Replacements in a minibinder against a Rotaria RRM domain-containing protein

The target was an RRM domain-containing protein from Rotaria, and the sequence used may be just one domain of it.

Target sequence: MALRGNAELIRLCLIVHDVDKSIENSEIEETIEQTIGDVSFEIHEGKLYSIEDTPYRKLYLNFENERNLNELMKIGAIEIHNKRFLVSRYNRKDTPHSGRITPYLLIKSSEKNNSKKTLKDLTEFNIKEYFTTFGKVINFQRNDDHEATLKFAHYDIVDRIILTNPSHEINGVIIDVEKAVSPQASK

Starting minibinder: SKIVPFSQFPPFIQFIIWERMGGIEDLEEQRAASSSPAERAKLSRQIAEARQDNLEFVQEKSKEVLRAQ

The predicted pose of the binder on its target:
């Protein structure tokens, strides 16, 4: 309910998952500053929860702008004391995610290509093999000679692909990538 | 008590309070579905602890709102 009116707040929020209580908030803040530089964000603790008597919590990061948030999302995790903590965007089933959180990736032949090369020159296998290096691919659908849509197992995979580079090269073919709207959400 | 009205909290703090309350509700649902006395007792302790933790969070954020006035 409140999240419907707070889409902008959700856009500026990242979550660090499953941080055990033995790790202080200041250690998280220091690590983030070492990772993406001296940027402004607030850190707030979520509810404590226990797994096998060890207390954990989520940490909610409130950024001033998407640029700083995107720098951390490119990495997708932080590491403290040889422990790796995943970083994700806020994602609950009732949250609007029109274009901001999506498991769908649209790929397109880039205008940077030699005029003889298009997405048609890549097989489904070529494309899947390449994108599987970022995470599990659930589905592939070729839209035409210049476009295809992939579905990934997790929303953050799409984010990392795009934040890594808006253009990718597969077997000499340059493709541009962007988030796609879920086909079912349009109805 | 030292708690300001919910609408006086900054929007991001309102969001965090909502997230914390949802987590407590999830625990209450787990307890309602459990028939194990030991599990129910453990969940009851976790719920009480989470409610106290949330109260302290809200009180601390209320102090921040009052100081900013």
């Amino acid at each position: 309910m409140a999240l419907r009116g707070n889409a902008e707040l959700i856009r500026l929020c990242l979550i660090v998952h499953d941080v055990d209580k033995s790790i202080e908030n200041s250690e998280i803040e220091e690590t983030i500053e070492q990772t993406i530089g001296d940027v402004s964000f607030e850190i707030h603790e979520g509810k404590l929860y226990s797994i096998e008597d060890t207390p954990y919590r989520k940490l909610y990061l409130n950024f001033e702008n998407e640029r700083n948030l995107n720098e951390l999302m490119k990495i997708g995790a932080i590491e403290i004391h040889n422990k790796r903590f995943l970083v994700s965007r806020y994602n609950r089933k009732d949250t609007p995610h029109s274009g901001r959180i999506t498991p769908y990736l649209l790929i397109k032949s880039s205008e940077k290509n030699n005029s003889k090369k298009t997405l048609k020159d890549l097989t489904e296998f070529n494309i899947k093999e390449y994108f599987t290096t970022f995470g599990k691919v659930i589905n592939f659908q070729r839209n035409d000679d210049h476009e295809a849509t992939l579905k990934f197992a997790h929303y953050d995979i799409v984010d990392r692909i795009i934040l890594t580079n808006p253009s990718h090269e597969i077997n000499g073919v340059i493709i541009d990538v962007e988030k796609a709207v879920s086909p079912q959400a349009s109805k | 008590s030292k708690i300001v009205p919910f609408s006086q909290f900054p929007p991001f703090i309102q969001f965090i309070i909502w997230e914390r309350m949802g987590g407590i509700e999830d625990l209450e649902e787990q307890r309602a579905a459990s028939s194990s006395p030991a599990e129910r007792a453990k969940l009851s302790r976790q719920i009480a602890e989470a409610r106290q933790d949330n109260l302290e969070f809200v009180q601390e954020k209320s102090k921040e709102v009052l100081r900013a006035q």

Every structure and outcome described here is a computed view of the interface, and none was measured at the bench.

Variant 1 made two replacements in the binder's first helix, Ile13 to Val and Glu29 to Pro. In comparison to the starting design, it showed a large gain in predicted affinity for the target. Ile13 had packed against His44, on a strand of the target, and the shorter valine only grazed that ring. Position 29 had no stable contact with the target as either glutamate or proline. Elsewhere, the binder's Ile24 came to rest against target Lys47, while its Glu19 lost a salt bridge to target Arg92. Less bulk beside His44, or a backbone reshaped by the proline, may have let the helix settle differently, but neither replacement could be credited alone. Both were carried forward, and this variant became the current lead.

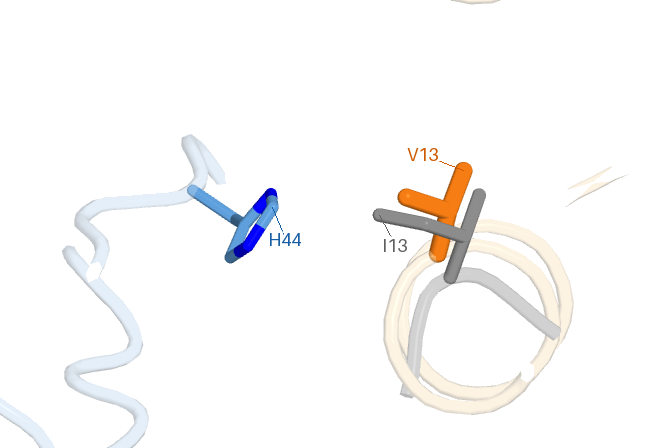
Ile13 to Val beside target His44, with the old side chain in gray, the new one in orange and the target's residues in blue. Here and below, any dashes link polar atoms that lie close in one sampled model; the description keeps to bonds found in a majority of the models.

Variant 2 changed Glu19 to Asp, also in the first helix. Versus the current lead, it was predicted to bind far worse. Glu19 had hydrogen-bonded to the target's Tyr60 and Tyr90 and packed against both. With aspartate, the binder could not be placed reliably on the target. Aspartate keeps the charge but is a methylene shorter and less suited to a helix, so charge alone seemed insufficient here. The replacement was dropped.

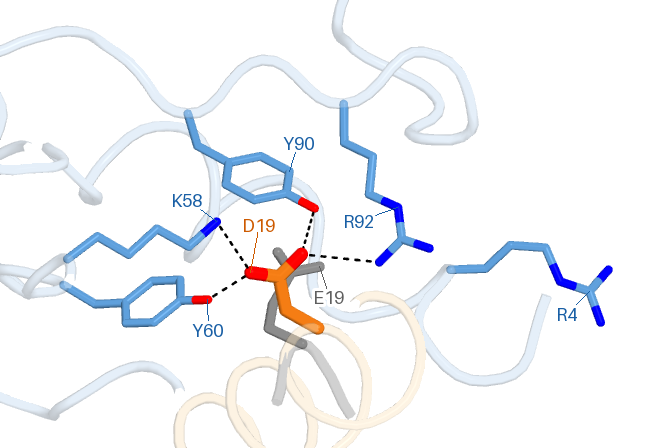
Glu19 to Asp, with target Arg4, Lys58, Tyr60, Tyr90 and Arg92.

Variant 3 paired Glu19 to Asp with Asp53 to Asn, in the second helix. As far as predicted binding went, the pair was strongly detrimental. This time Asp19 kept the hydrogen bonds and packing with target Tyr60 and Tyr90 and added a salt bridge to target Lys58. Asn53 lay against target Leu48, as the aspartate had. The binder's Gly22 backbone and Asp26 both engaged target Arg92, but its Ile24 left target Lys47. These contacts did not readily explain the loss. They did show that aspartate could reach the tyrosines, perhaps at the cost of a less favorable seating of the helix. Neither replacement was kept.

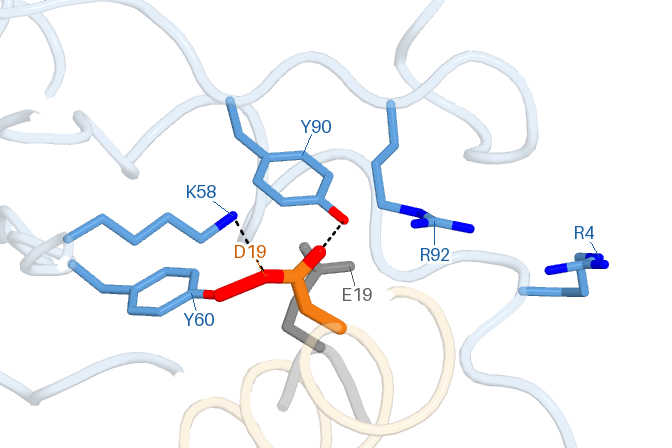
Glu19 to Asp as modelled in variant 3, with target Arg4, Lys58, Tyr60, Tyr90 and Arg92.

Variant 4 changed Trp18 to Gln in the first helix. With this replacement, the predicted affinity of the binder for the target rose. The tryptophan had found no lasting partner on the target, whereas the glutamine packed against Met1 at the target's N-terminus. The neighboring Glu19 also recovered its salt bridge to target Arg92. A flexible polar side chain that sits well in helices may have suited this edge of the interface better than a large, unengaged ring. Gln18 was carried into the current lead.

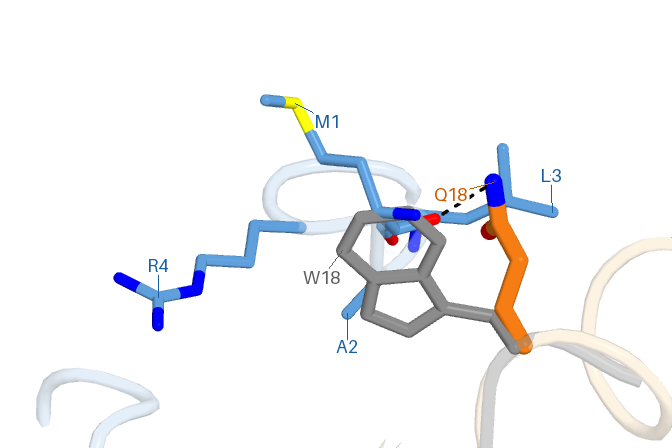
Trp18 to Gln near target Met1, Ala2, Leu3 and Arg4.

Variant 5 combined Gly22 to Gln in the first helix with Glu49 to Ile in the second. In comparison to the current lead, the binder carrying them showed essentially no change in predicted affinity. Gly22 had made no persistent contact, and the glutamine hydrogen-bonded to and packed against target Arg4. Glu49 had brushed target Leu48 and Ser50, and the isoleucine brushed only Leu48. A hydrogen bond at the rim of an interface competes with water and may be worth little, although opposing effects of the two replacements could not be excluded. The current lead was retained.

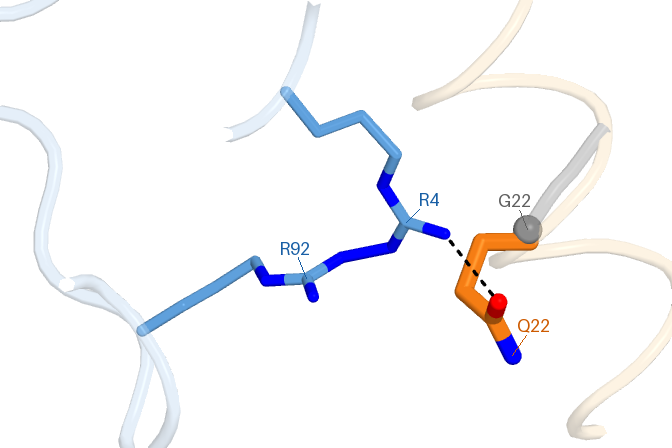
Gly22 to Gln, with target Arg4 and Arg92.

Variant 6 changed Ala50 to Leu in the second helix. Versus the current lead, it was expected to bind much more weakly. The alanine's methyl group had packed against Lys47 in a target loop, and with leucine no dependable binding mode emerged. The helix probably approached that loop closely enough for a larger side chain to disturb the fit. Ala50 stayed.

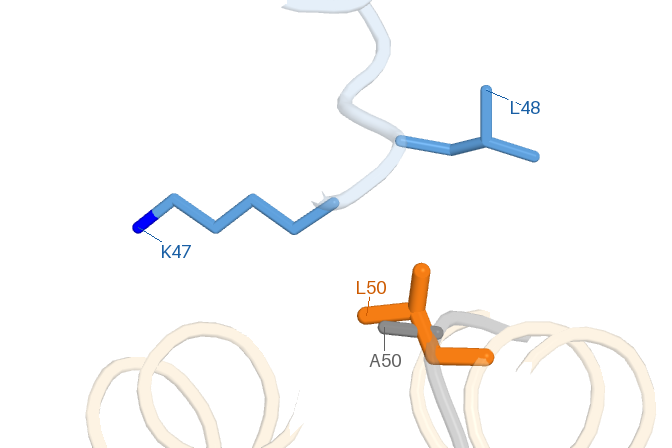
Ala50 to Leu beside target Lys47 and Leu48.

Variant 7 changed two neighbors in the first helix, Gln18 to Thr and Glu19 to Arg. For predicted binding to the target, the combination was highly detrimental. Gln18 had touched target Met1, and Glu19 had engaged target Tyr60, Tyr90 and Arg92. The variant had no trustworthy placement from which to read new contacts. Arginine would remove the carboxylate that accepted hydrogen bonds from the tyrosines and put a positive charge near Arg92. That was a plausible cause, though threonine, which fits helices less well than glutamine, may have contributed. Both were discarded.

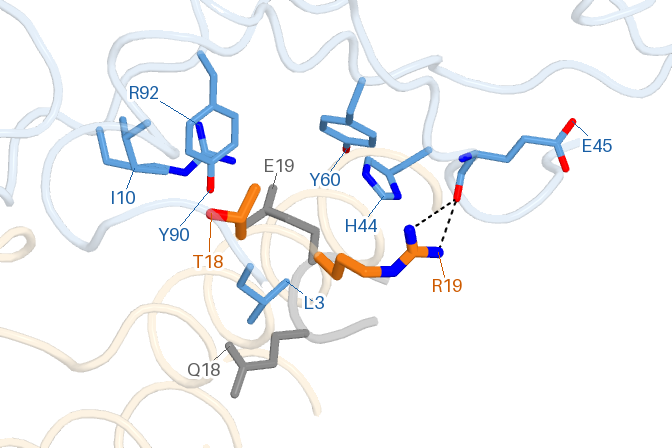
Glu19 to Arg and Gln18 to Thr, with target residues including Tyr60, Tyr90 and Arg92.

Variant 8 changed Phe15 to Asp in the first helix. With this replacement, the computed affinity fell sharply. The phenylalanine had packed against target Ile10, Tyr60 and Tyr90. The aspartate still touched Tyr90, hydrogen-bonded to it and formed a salt bridge with target Arg92, but the binder shifted. Its Pro10 moved onto target Leu9 and its Pro11 onto target Asn6 and Ile10, while its Phe12 left target His44 and its Glu19 let go of target Tyr90. The new contacts apparently could not make up for losing an aromatic ring from a largely nonpolar patch. Phe15 was retained.

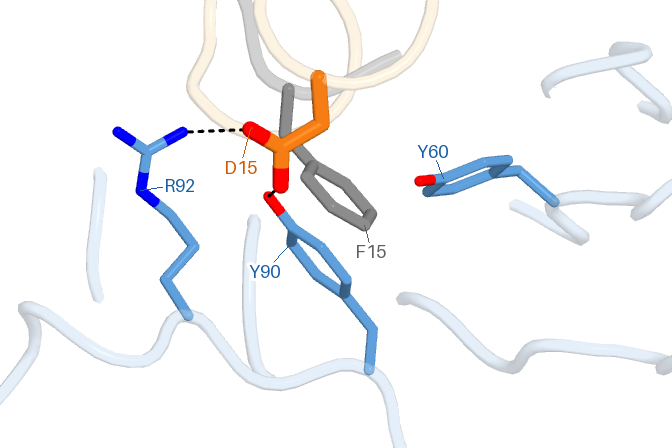
Phe15 to Asp with target Tyr60, Tyr90 and Arg92, the old binder laid onto the new pose.

Variant 9 changed Ile16 to Val in the first helix. In comparison to the current lead, the binder carrying it showed a gain in predicted affinity. Both side chains packed against His44 and Tyr60 on the target's strands, so the contacts alone did not account for the difference. Valine keeps the branched, nonpolar character of isoleucine with one carbon fewer, and it may have fitted more comfortably against the two rings. Val16 became part of the current lead.

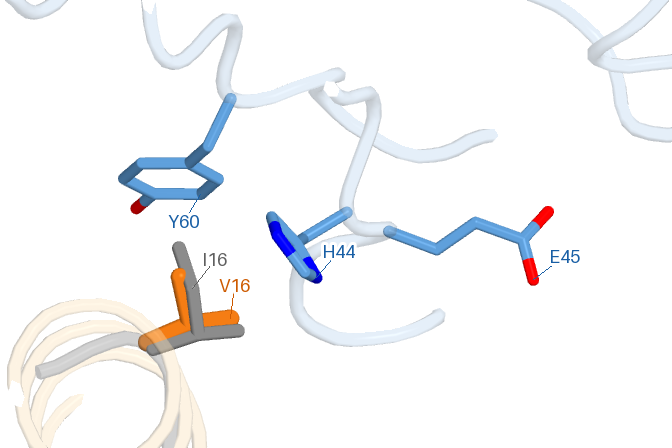
Ile16 to Val, with target His44, Glu45 and Tyr60.

Variant 10 changed Arg20 to Asn in the first helix. Versus the current lead, it was modelled as binding far worse. The arginine had hydrogen-bonded to the backbone of target Glu45 and Gly46 and lain along Gly46 and Lys47. The asparagine variant could not be positioned with confidence. Arginine carries hydrogen-bond donors at the end of a long chain, a good match for exposed backbone carbonyls, and asparagine was probably too short to do the same. The replacement was not kept.

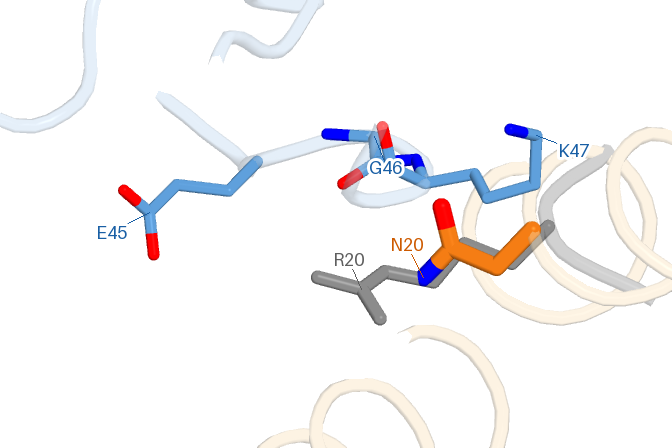
Arg20 to Asn with target Glu45, Gly46 and Lys47, the variant laid onto the earlier design's pose.

Variant 11 combined Gln18 to Asn with Glu19 to Tyr. As far as predicted binding was concerned, the pair was severely detrimental. In the current lead, Gln18 now only grazed target Asn6, while Glu19 still held target Tyr60 and Tyr90, though without the Arg92 salt bridge. The variant gave no reliable bound structure. Putting a bulky, neutral ring in place of the well-engaged carboxylate seemed the likelier cause, but the two replacements were not separated. Neither was carried forward.

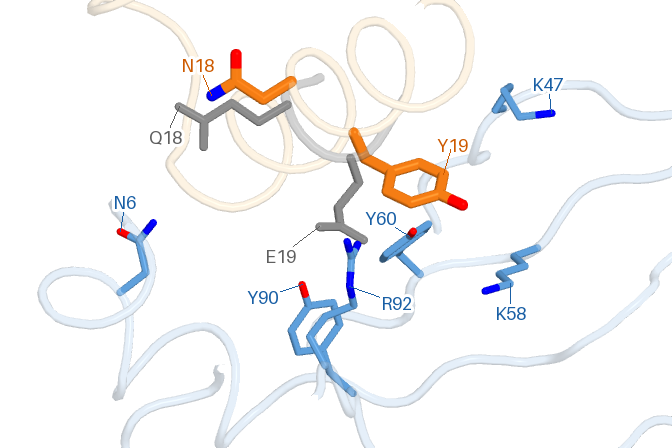
Glu19 to Tyr and Gln18 to Asn with target residues including Asn6, Tyr60, Tyr90 and Arg92, the variant laid onto the earlier design's pose.

Variant 12 changed Arg20 to Tyr. With this replacement, the expected affinity dropped steeply. In place of the arginine's hold on the target from Glu45 to Lys47, the model offered no convincing arrangement of the two chains. Tyrosine is large, but it is rigid and uncharged, and its hydroxyl is a poor substitute for a guanidinium group. Together with the asparagine result, this suggested that neither polarity nor size was enough at this position. Arg20 stayed.

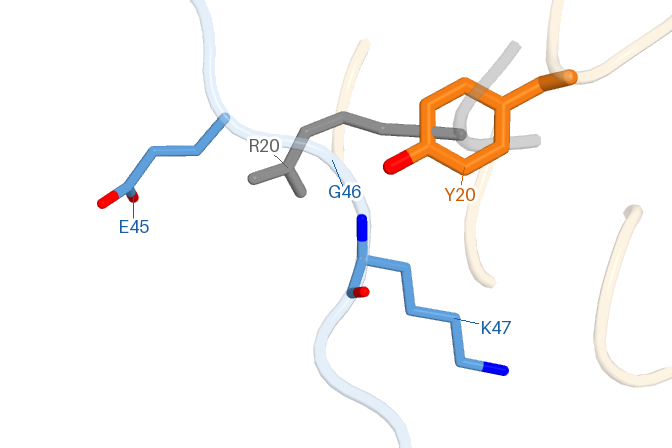
Arg20 to Tyr beside target Glu45, Gly46 and Lys47.

Variant 13 changed Val16 to Ala. In comparison to the current lead, the binder carrying it showed a large loss of predicted affinity. Valine had packed against target His44 and Tyr60, and with alanine the binder's placement became uncertain. A lone methyl group probably left that space underfilled. Since valine had also outperformed isoleucine, the position appeared to have a narrow optimum in size. Val16 was retained.

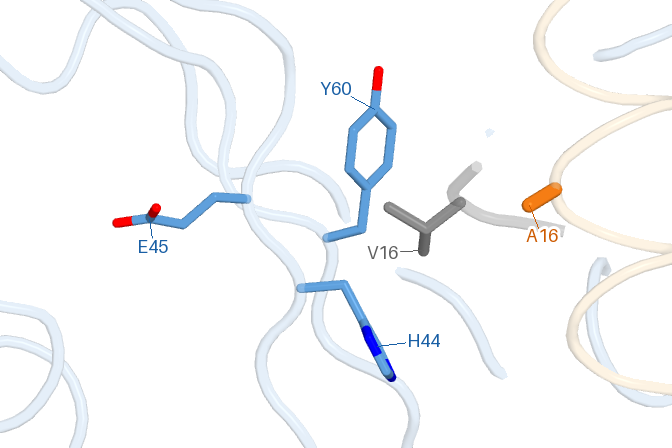
Val16 to Ala, with target His44, Glu45 and Tyr60.

Variant 14 combined Val16 to Trp with Arg20 to Lys. Versus the current lead, it was predicted to bind much worse. The tryptophan kept valine's partners on the target, His44 and Tyr60, also reached Cys13 and Tyr90, and hydrogen-bonded to Asn62, but it did so with the binder in a different pose. Lys20 made only slight contact with target His44, and the arginine's bonds to the Glu45 and Gly46 backbone were gone. The large ring may have displaced the helix, the lysine may have failed to anchor it, or both. Neither replacement was kept.

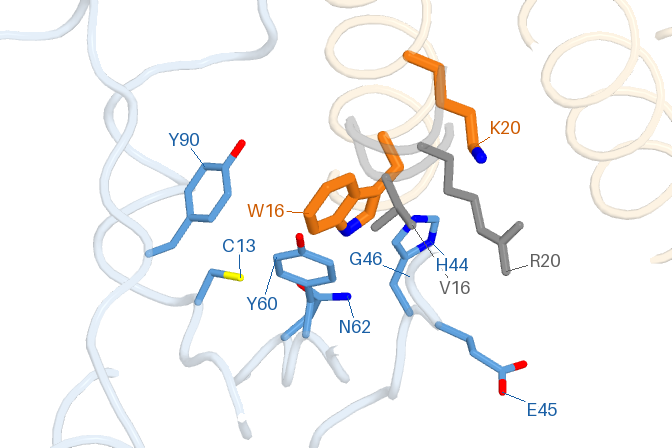
Val16 to Trp and Arg20 to Lys, with target Cys13, His44, Glu45, Gly46, Tyr60, Asn62 and Tyr90.

Variant 15 made two replacements in the second helix, Lys42 to Pro and Ala50 to Phe. In terms of predicted binding, they were strongly detrimental. Position 42 had no regular contact with the target before or after. Phe50 packed against target Lys47 as the alanine had, but the binder's Ile24 lost its contact with that lysine. Crowding near Lys47 would agree with the earlier leucine result, although a proline inside a helix could have done harm of its own. The current lead was unchanged.

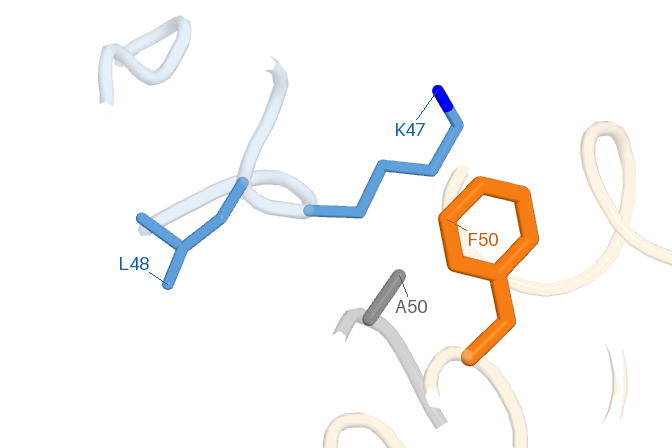
Ala50 to Phe beside target Lys47 and Leu48.

Variant 16 combined Pro11 to Leu with Phe12 to His in the first helix. With these replacements, the modelled affinity fell a long way. Pro11 had only skimmed target Leu9, but Phe12 had been nestled among target Leu9, Cys13, His44, Tyr60 and Asn62. No well-defined complex was obtained for the variant. The smaller, more polar histidine probably filled that site poorly, and losing the proline may also have loosened the start of the helix. Both were dropped.

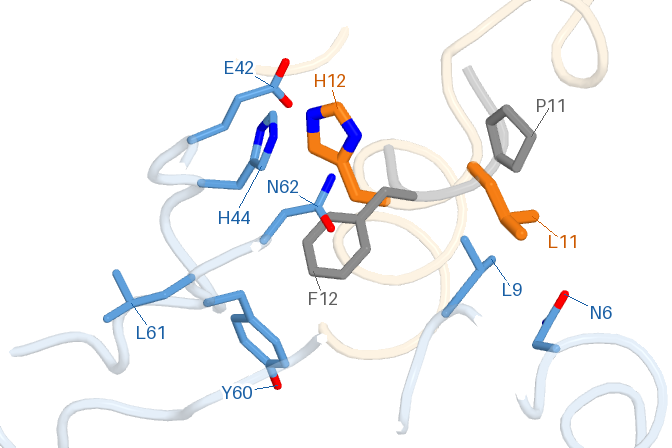
Phe12 to His and Pro11 to Leu with target residues including Leu9, His44, Tyr60 and Asn62, the variant laid onto the earlier design's pose.

The best design overall was variant 9, which carried Ile13 to Val, Ile16 to Val, Trp18 to Gln and Glu29 to Pro. It was predicted to bind far better than the starting design, and its interface was modelled with confidence.

Final minibinder: SKIVPFSQFPPFVQFVIQERMGGIEDLEPQRAASSSPAERAKLSRQIAEARQDNLEFVQEKSKEVLRAQ

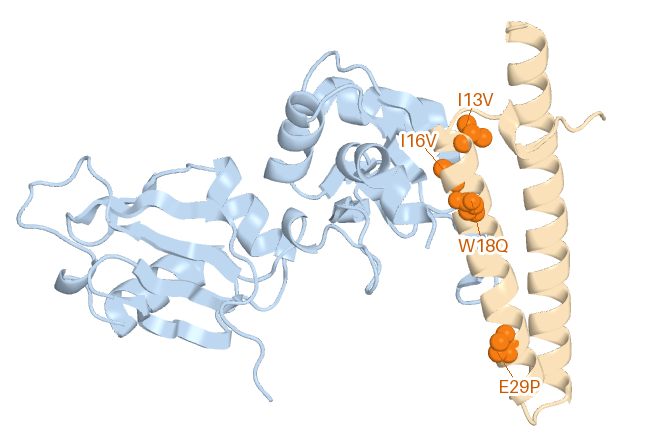
The whole final complex, with the target in pale blue, the binder in pale orange and the side chains that differ from the start as orange spheres.

The predictions favored a binder whose first helix laid nonpolar side chains of the right size on the target's strands and the adjoining helix. Phe12 sat among target Leu9, Cys13, His44, Tyr60 and Asn62, Phe15 covered target Ile10, Tyr60 and Tyr90, and a compact Val16 fitted against target His44 and Tyr60. Beside this patch they favored two long, charged side chains: Glu19 for the target's Tyr60 and Tyr90 hydroxyls, and Arg20 for the backbone of target Glu45 and Gly46. A small Ala50 shared target Lys47 with the binder's Ile24, and glutamine was preferred to tryptophan at the peripheral position 18. Val13 and Pro29 were favored as a pair. In the final model the binder's Asp53 also paired with target Lys21 and packed on Leu48, and its Lys61 hydrogen-bonded to target His44, though neither was tested alone.

The predictions argued against a charged residue at binder position 15, alanine at 16, a larger side chain at 50, and every substitute tried for Glu19 or Arg20. Histidine at 12 and tryptophan at 16 also fared badly, but only alongside another replacement. New hydrogen bonds and salt bridges were not in themselves a sign of better predicted binding, least of all when they came with a displaced helix.